# Designing a minibinder for a Bacteroidota response regulatory domain

Burying a nonpolar side chain is usually favorable, but taking water away from a charged one is costly. This site on a response regulatory domain-containing protein from Bacteroidota posed both problems, with exposed hydrophobic residues lying beside glutamates.

Target: MINSPQRNLVGRHILVVEDDESSAFLYGEILKATGMNMHFVSDGEQAVSYIRKNPDTDLVLMDVHLPVKDGFTATKEIKAISNQIKVIAQTAYAISVDRHEAKRAGCDGFVTKPVNPGVLIGKMSSLLE

Starting binder: QEIEEFTAEEFAAYLEVLEAILERYKRHKKGGGLKFESGNRVISDDSFRFLMAQYEYYKKELKDRFDVDLDDLRR

This is the structural model for those sequences.
């Protein structure tokens, strides 16, 4: 973490897809230090709609257990819009089923809750190099 | 369900983020209703109580798992 790989995050665009208010605030605080431009939506349908209007989005932090349209389905649709957009899946569990589903959906990374700020920022920086 | 393995320093980093949210909430309540950035995020009293419970739970986990108080790691 001391190598400051997060410098390549400054000015980048992230979509956070999270239906839980507390988790959204947590991500807002974590991401403040990165210098990224943040946008928040609360379900997979909103996420896909946002990406259609904003295809210059660099990264999506996708809760895979969303109402309306789940995060795996949303990820597949986002990747169909642009395969260049990086998607990090997040889940409450570090279980192998979710990890396999994330890979099949096209996710570029995976994190578990409770989210480790350093691990999340490191993955984002690595994916956007 | 299994919890991802955090080091003591990683727990402390997570707890520091929760503390920042709690301090912002205190300031927000004093200054009236503030909205955070795009995305229409506003913290409710229920979410605040949940984050307080998380903070206390994981502070206890840090002590129980590593025998370290958060204050010992912050300085």
């Amino acid at each position: 973490m001391i190598n400051s790989p997060q410098r390549n995050l400054v000015g980048r665009h992230i979509l956070v897809v999270e239906d839980d208010e507390s988790s959204a605030f947590l991500y807002g605080e974590i991401l403040k230090a990165t210098g990224m431009n943040m946008h928040f939506v609360s379900d997979g349908e909103q996420a896909v709609s946002y990406i259609r209007k904003n295809p210059d989005t660099d990264l999506v932090l996708m809760d895979v257990h969303l109402p309306v349209k789940d995060g795996f389905t949303a990820t597949k649709e986002i990747k169909a819009i642009s395969n260049q957009i990086k998607v990090i899946a997040q889940t409450a569990y570090a279980i192998s089923v979710d990890r396999h589903e994330a890979k099949r959906a096209g996710c570029d990374g995976f994190v578990t809750k409770p989210v480790n700020p350093g691990v999340l920022i490191g993955k984002m920086s690595s994916l956007l190099e | 369900q299994e919890i991802e393995e955090f080091t003591a320093e990683e727990f402390a980093a997570y707890l520091e983020v929760l503390e920042a949210i709690l301090e912002r909430y205190k300031r927000h309540k004093k200054g009236g209703g503030l909205k955070f950035e795009s995305g229409n995020r506003v913290i409710s009293d229920d979410s605040f109580r949940f984050l307080m419970a998380q903070y206390e739970y994981y502070k206890k986990e840090l002590k129980d798992r590593f025998d370290v108080d958060l204050d010992d790691l912050r300085r």

All structures and binding effects here were computed rather than measured, and may be mistaken.

The binder's first helix lay against the target's L26 and I30, its second against S22, and the loop between them over F25. Each candidate carried swaps in the binder and was compared with the reference, the best design up to that point.

## Y58W

Y58W, in the second helix, ranked about level with the reference and was not kept. Tyrosine had rested against the target's P114. The larger tryptophan gave no reliable pose, so its fit remained unknown.

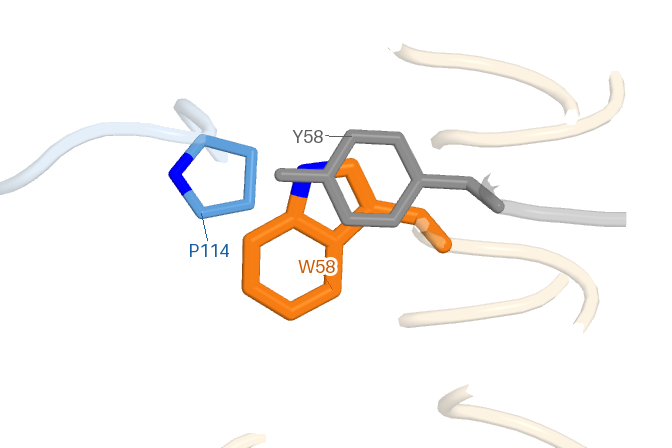
Y58W near the target's P114, with the old side chain in gray, the new one in orange and target residues in blue. Throughout, dashed lines are the polar contacts of just the one model drawn; only those that persist from model to model count as bonds in the text.

## R41T

R41T, in the connecting loop, was expected to hurt binding. Arginine had lain against the target's F40. Threonine may have been too short to replace it, though the candidate's pose was too uncertain to tell.

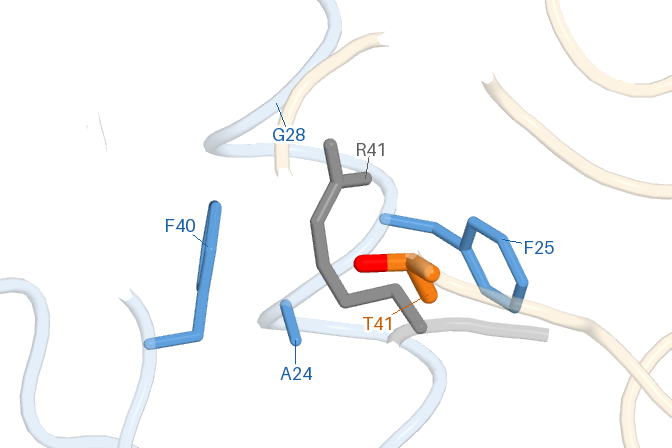
R41T with the target's A24, F25, G28 and F40.

## F6A, V17T and R41K

Together, F6A, V17T and R41K ranked worse. On the target, the original phenylalanine had covered P114 and N116, the valine L26 and I30, and the arginine F40. Removing a ring and adding a hydroxyl beside hydrophobic residues could both be costly, but no dependable pose emerged and no single swap could be blamed.

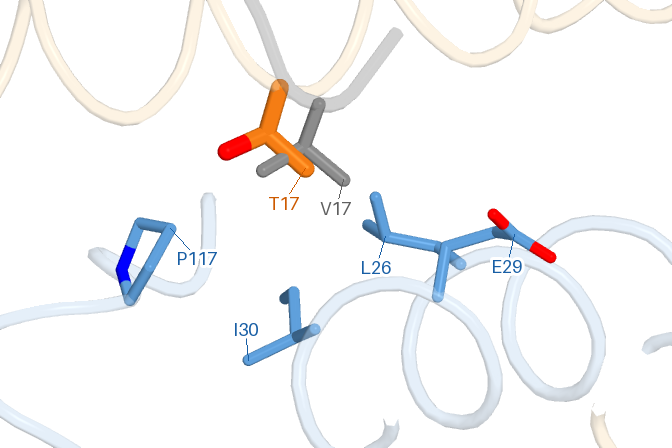
V17T with the target's L26, E29, I30 and P117.

## Y14F

Y14F was predicted to destabilize the complex. This first-helix tyrosine had nestled among the target's L26, P114 and P117. Phenylalanine lacks only the hydroxyl, suggesting that this group mattered, but neither the old contacts nor the uncertain new pose showed why.

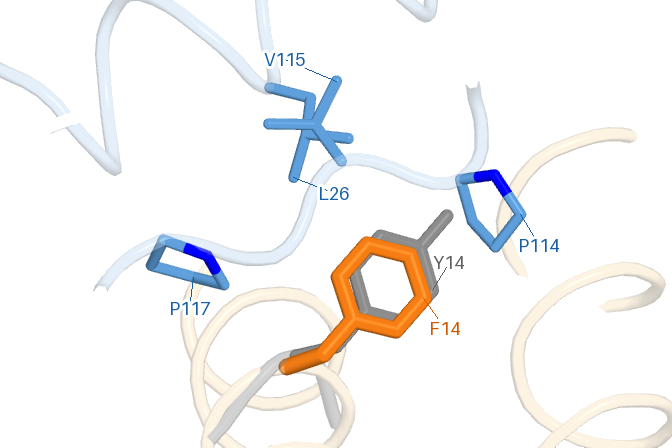
Y14F with the target's L26, P114, V115 and P117.

## F6W

F6W ranked far better and became the reference. In the binder's N-terminal loop, tryptophan kept phenylalanine's contacts with the target's P114 and N116 and also reached V115. The binder's Q1 gained hydrogen bonds to the target's T112 and N116, plus contact with V119. The broader ring probably covered this loop more fully and may have helped settle the binder's terminus.

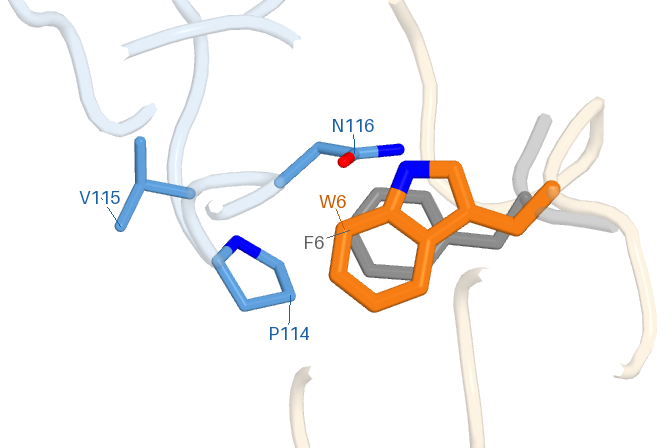
F6W with the target's P114, V115 and N116.

## I3Y, W6F and E16L

The combination of I3Y, W6F and E16L was expected to hurt greatly. I3 had touched the target's P114 and W6 had spanned P114 to N116, while E16 had no steady partner. No trustworthy pose emerged. Giving up tryptophan plausibly explained much of the loss, although the other swaps may have contributed.

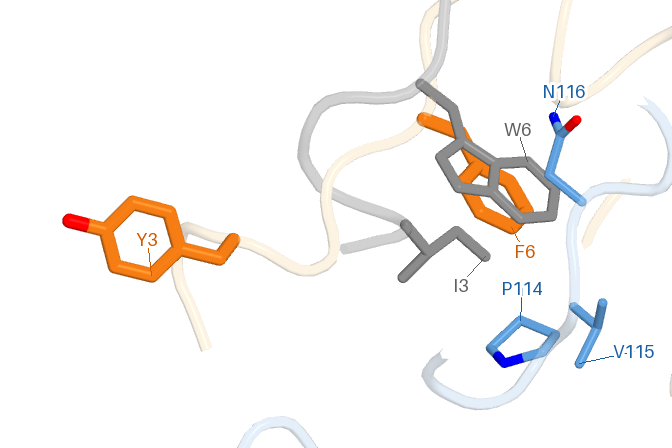
W6F and I3Y with the target's P114, V115 and N116.

## I43M

With I43M, the connecting loop was predicted to stabilize the complex further, and this candidate became the reference. Both side chains contacted the target's F25, but methionine, unbranched near the backbone, may have fitted the ring more easily. Elsewhere, the binder's E37 left the target's G28 and like-charged E29, possibly easing repulsion, and Q1 lost its backbone hydrogen bond to the target's T112.

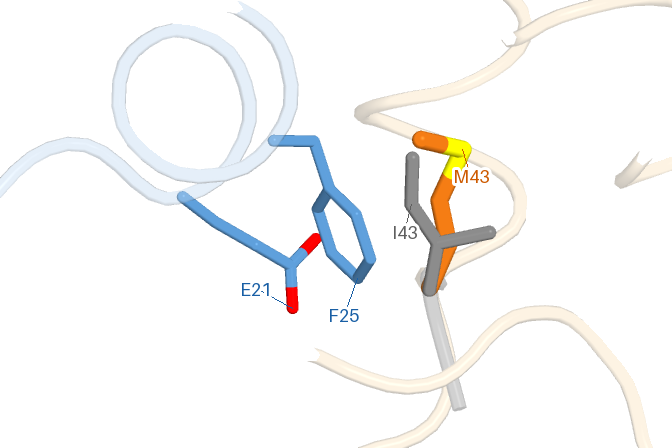
I43M with the target's E21 and F25.

## Q1M, E10Q and F36L

Q1M, E10Q and F36L left the ranking essentially unchanged and were set aside. Positions 1 and 10 lost their hydrogen bonds to the target's N116 while still touching V119 and N116, respectively. Leucine 36 kept the target's A24 and F25 and traded E21 for F40. The binder's S38 gained a hydrogen bond to the backbone of the target's M38. Gains and losses may have cancelled.

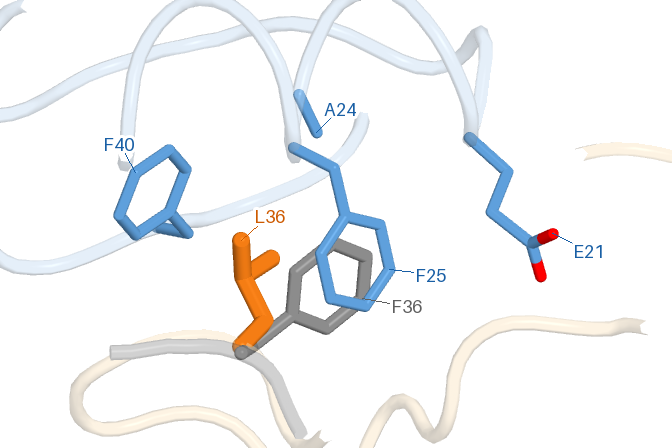
F36L with the target's E21, A24, F25 and F40.

## E37Y

E37Y was expected neither to help nor to hurt, so the reference stood. Both glutamate and tyrosine leaned on the target's M38, and the binder's A13 newly touched the target's M1. The aromatic ring found no additional partner, perhaps explaining why it added nothing.

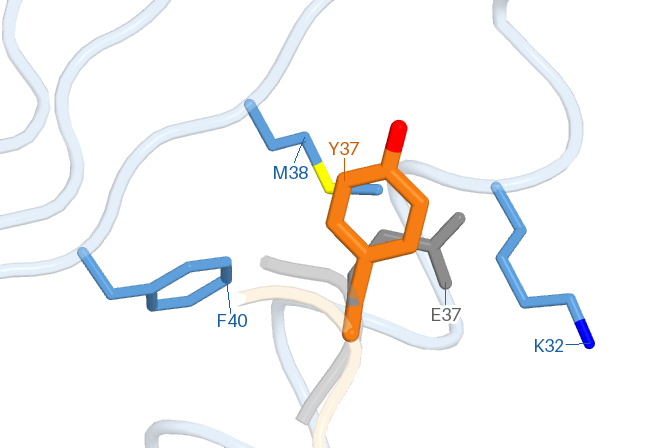
E37Y with the target's K32, M38 and F40.

## L18I

The first-helix swap L18I also ranked about the same and was dropped. Either isomer only grazed the target's L26. Nearby packing shifted without evident benefit: the binder's I21 gained the target's F25, and L51 gained L26 as Y14 lost it.

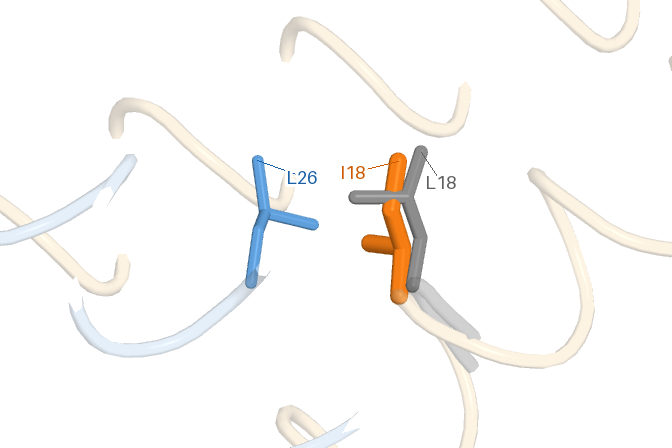
L18I with the target's L26.

## S47D

S47D, in the second helix, was predicted to destabilize the complex. Serine had hydrogen-bonded to the target's E21, whereas aspartate merely brushed E21 and S22. The binder's S44 also lost its hydrogen bonds to E21, and E37 lost the target's M38. Replacing a hydroxyl donor with a negative charge probably repelled the glutamate and disturbed neighboring contacts.

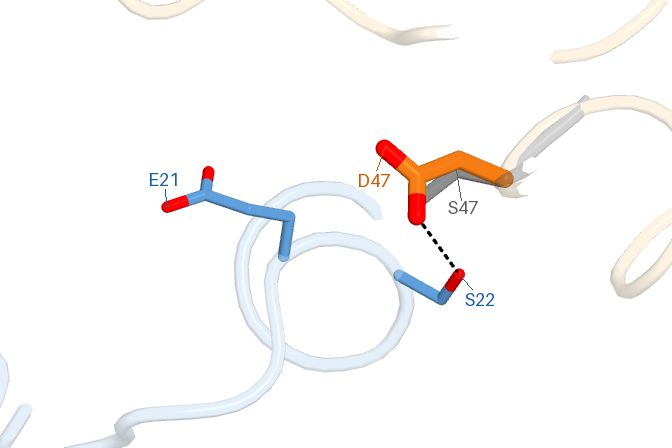
S47D with the target's E21 and S22.

## E5N, E10D and S38V

E5N, E10D and S38V were jointly expected to help, and all passed into the reference. Position 5 still had no steady partner, and aspartate 10 preserved the hydrogen bond to the target's N116. Serine 38 had only skimmed the target's M38, H39 and F40, but valine settled against A24, F25 and F40.

The binder's R41 and S47 gained hydrogen bonds to the target's E18 backbone and S22, respectively, while L34, F36 and E37 lost some packing. Valine suited its nonpolar surroundings, but its contribution was never isolated.

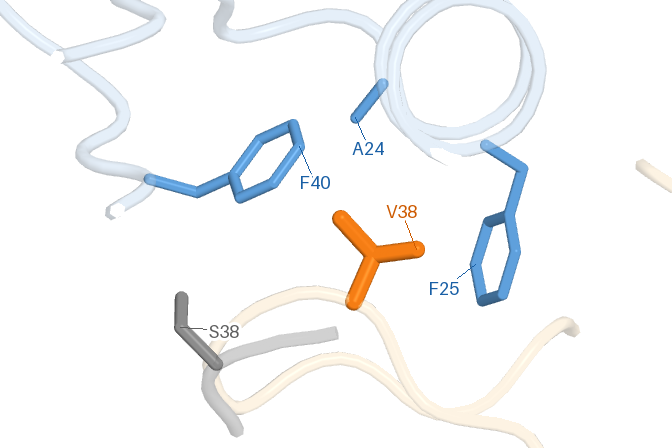
S38V with the target's A24, F25 and F40, with the old binder laid onto the new pose.

## E4D

No appreciable change in binding was predicted for E4D, which was not retained. Glutamate had touched and hydrogen-bonded to the target's Y93, while the shorter aspartate made no lasting contact. That interaction apparently contributed little.

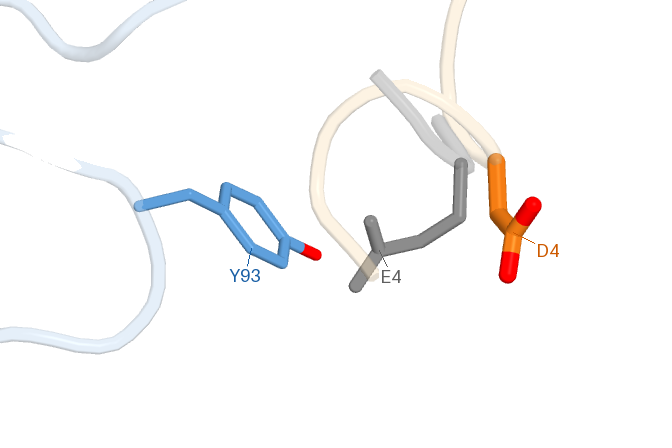
E4D with the target's Y93.

## M43Q

M43Q ranked worse than the reference. Glutamine still reached the target's F25, but the binder's S47 lost its hydrogen bond to the target's E21. Although similar in length to methionine, glutamine ends in a polar amide, probably a poorer match for the ring.

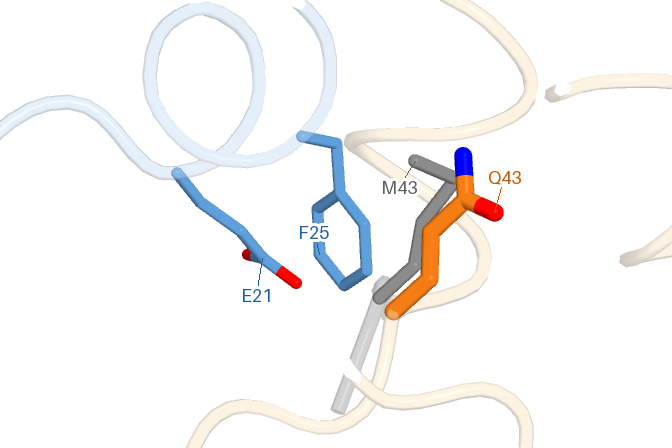
M43Q with the target's E21 and F25.

## M43L

M43L ranked on a par with the reference, so methionine stayed. Leucine kept the target's F25 and also touched E21. Alongside the isoleucine and glutamine results, this suggested a preference for a nonpolar side chain without a branch next to the backbone.

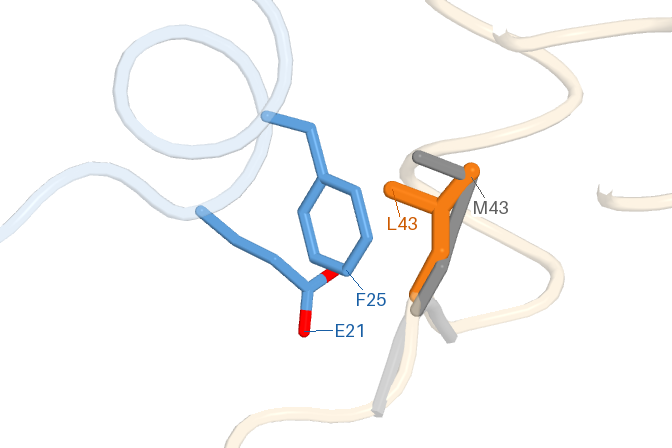
M43L with the target's E21 and F25.

## F36L

On its own, F36L was predicted to leave stability much the same and was not adopted. Leucine contacted the target's F25 just as phenylalanine had, so an aromatic ring seemed unnecessary here.

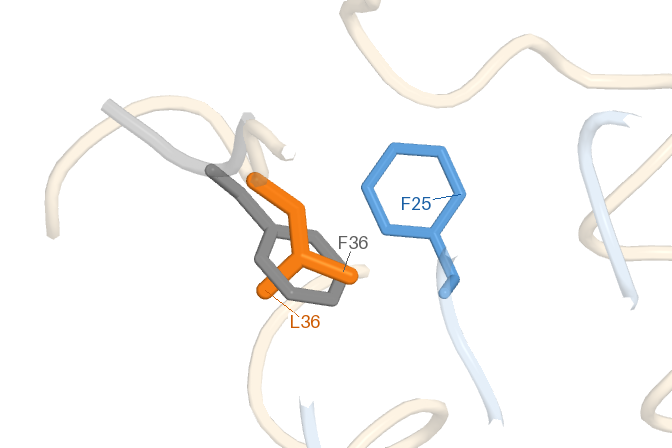
F36L with the target's F25.

## What the predictions favor for this target

The best design carried E5N, F6W, E10D, S38V and I43M. It ranked far better than the start and had a confidently modelled interface.

Final binder: QEIENWTAEDFAAYLEVLEAILERYKRHKKGGGLKFEVGNRVMSDDSFRFLMAQYEYYKKELKDRFDVDLDDLRR

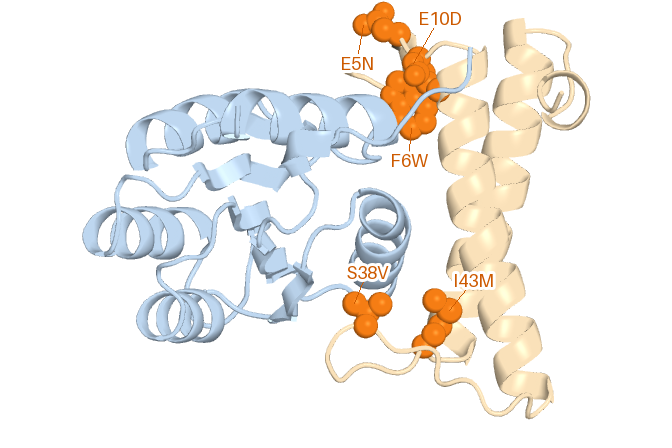
The final complex, with the target in pale blue, the binder in pale orange and side chains that differ from the start as orange spheres.

The predictions favored tryptophan at binder position 6, across the target's P114 to N116, and tyrosine at 14, among L26, P114 and P117. Around the target's F25, they favored nonpolar residues: methionine or leucine at 43, phenylalanine or leucine at 36 and, less certainly, valine at 38. The binder's V17 and I21 covered the target's L26, though neither was tested alone.

Among polar contacts, the predictions favored serine at 47, which joined the binder's S44 in hydrogen bonding to the target's E21, and arginine over threonine at 41. They argued against a negative charge at 47, a polar amide at 43, a smaller ring at 6 and removal of the hydroxyl at 14.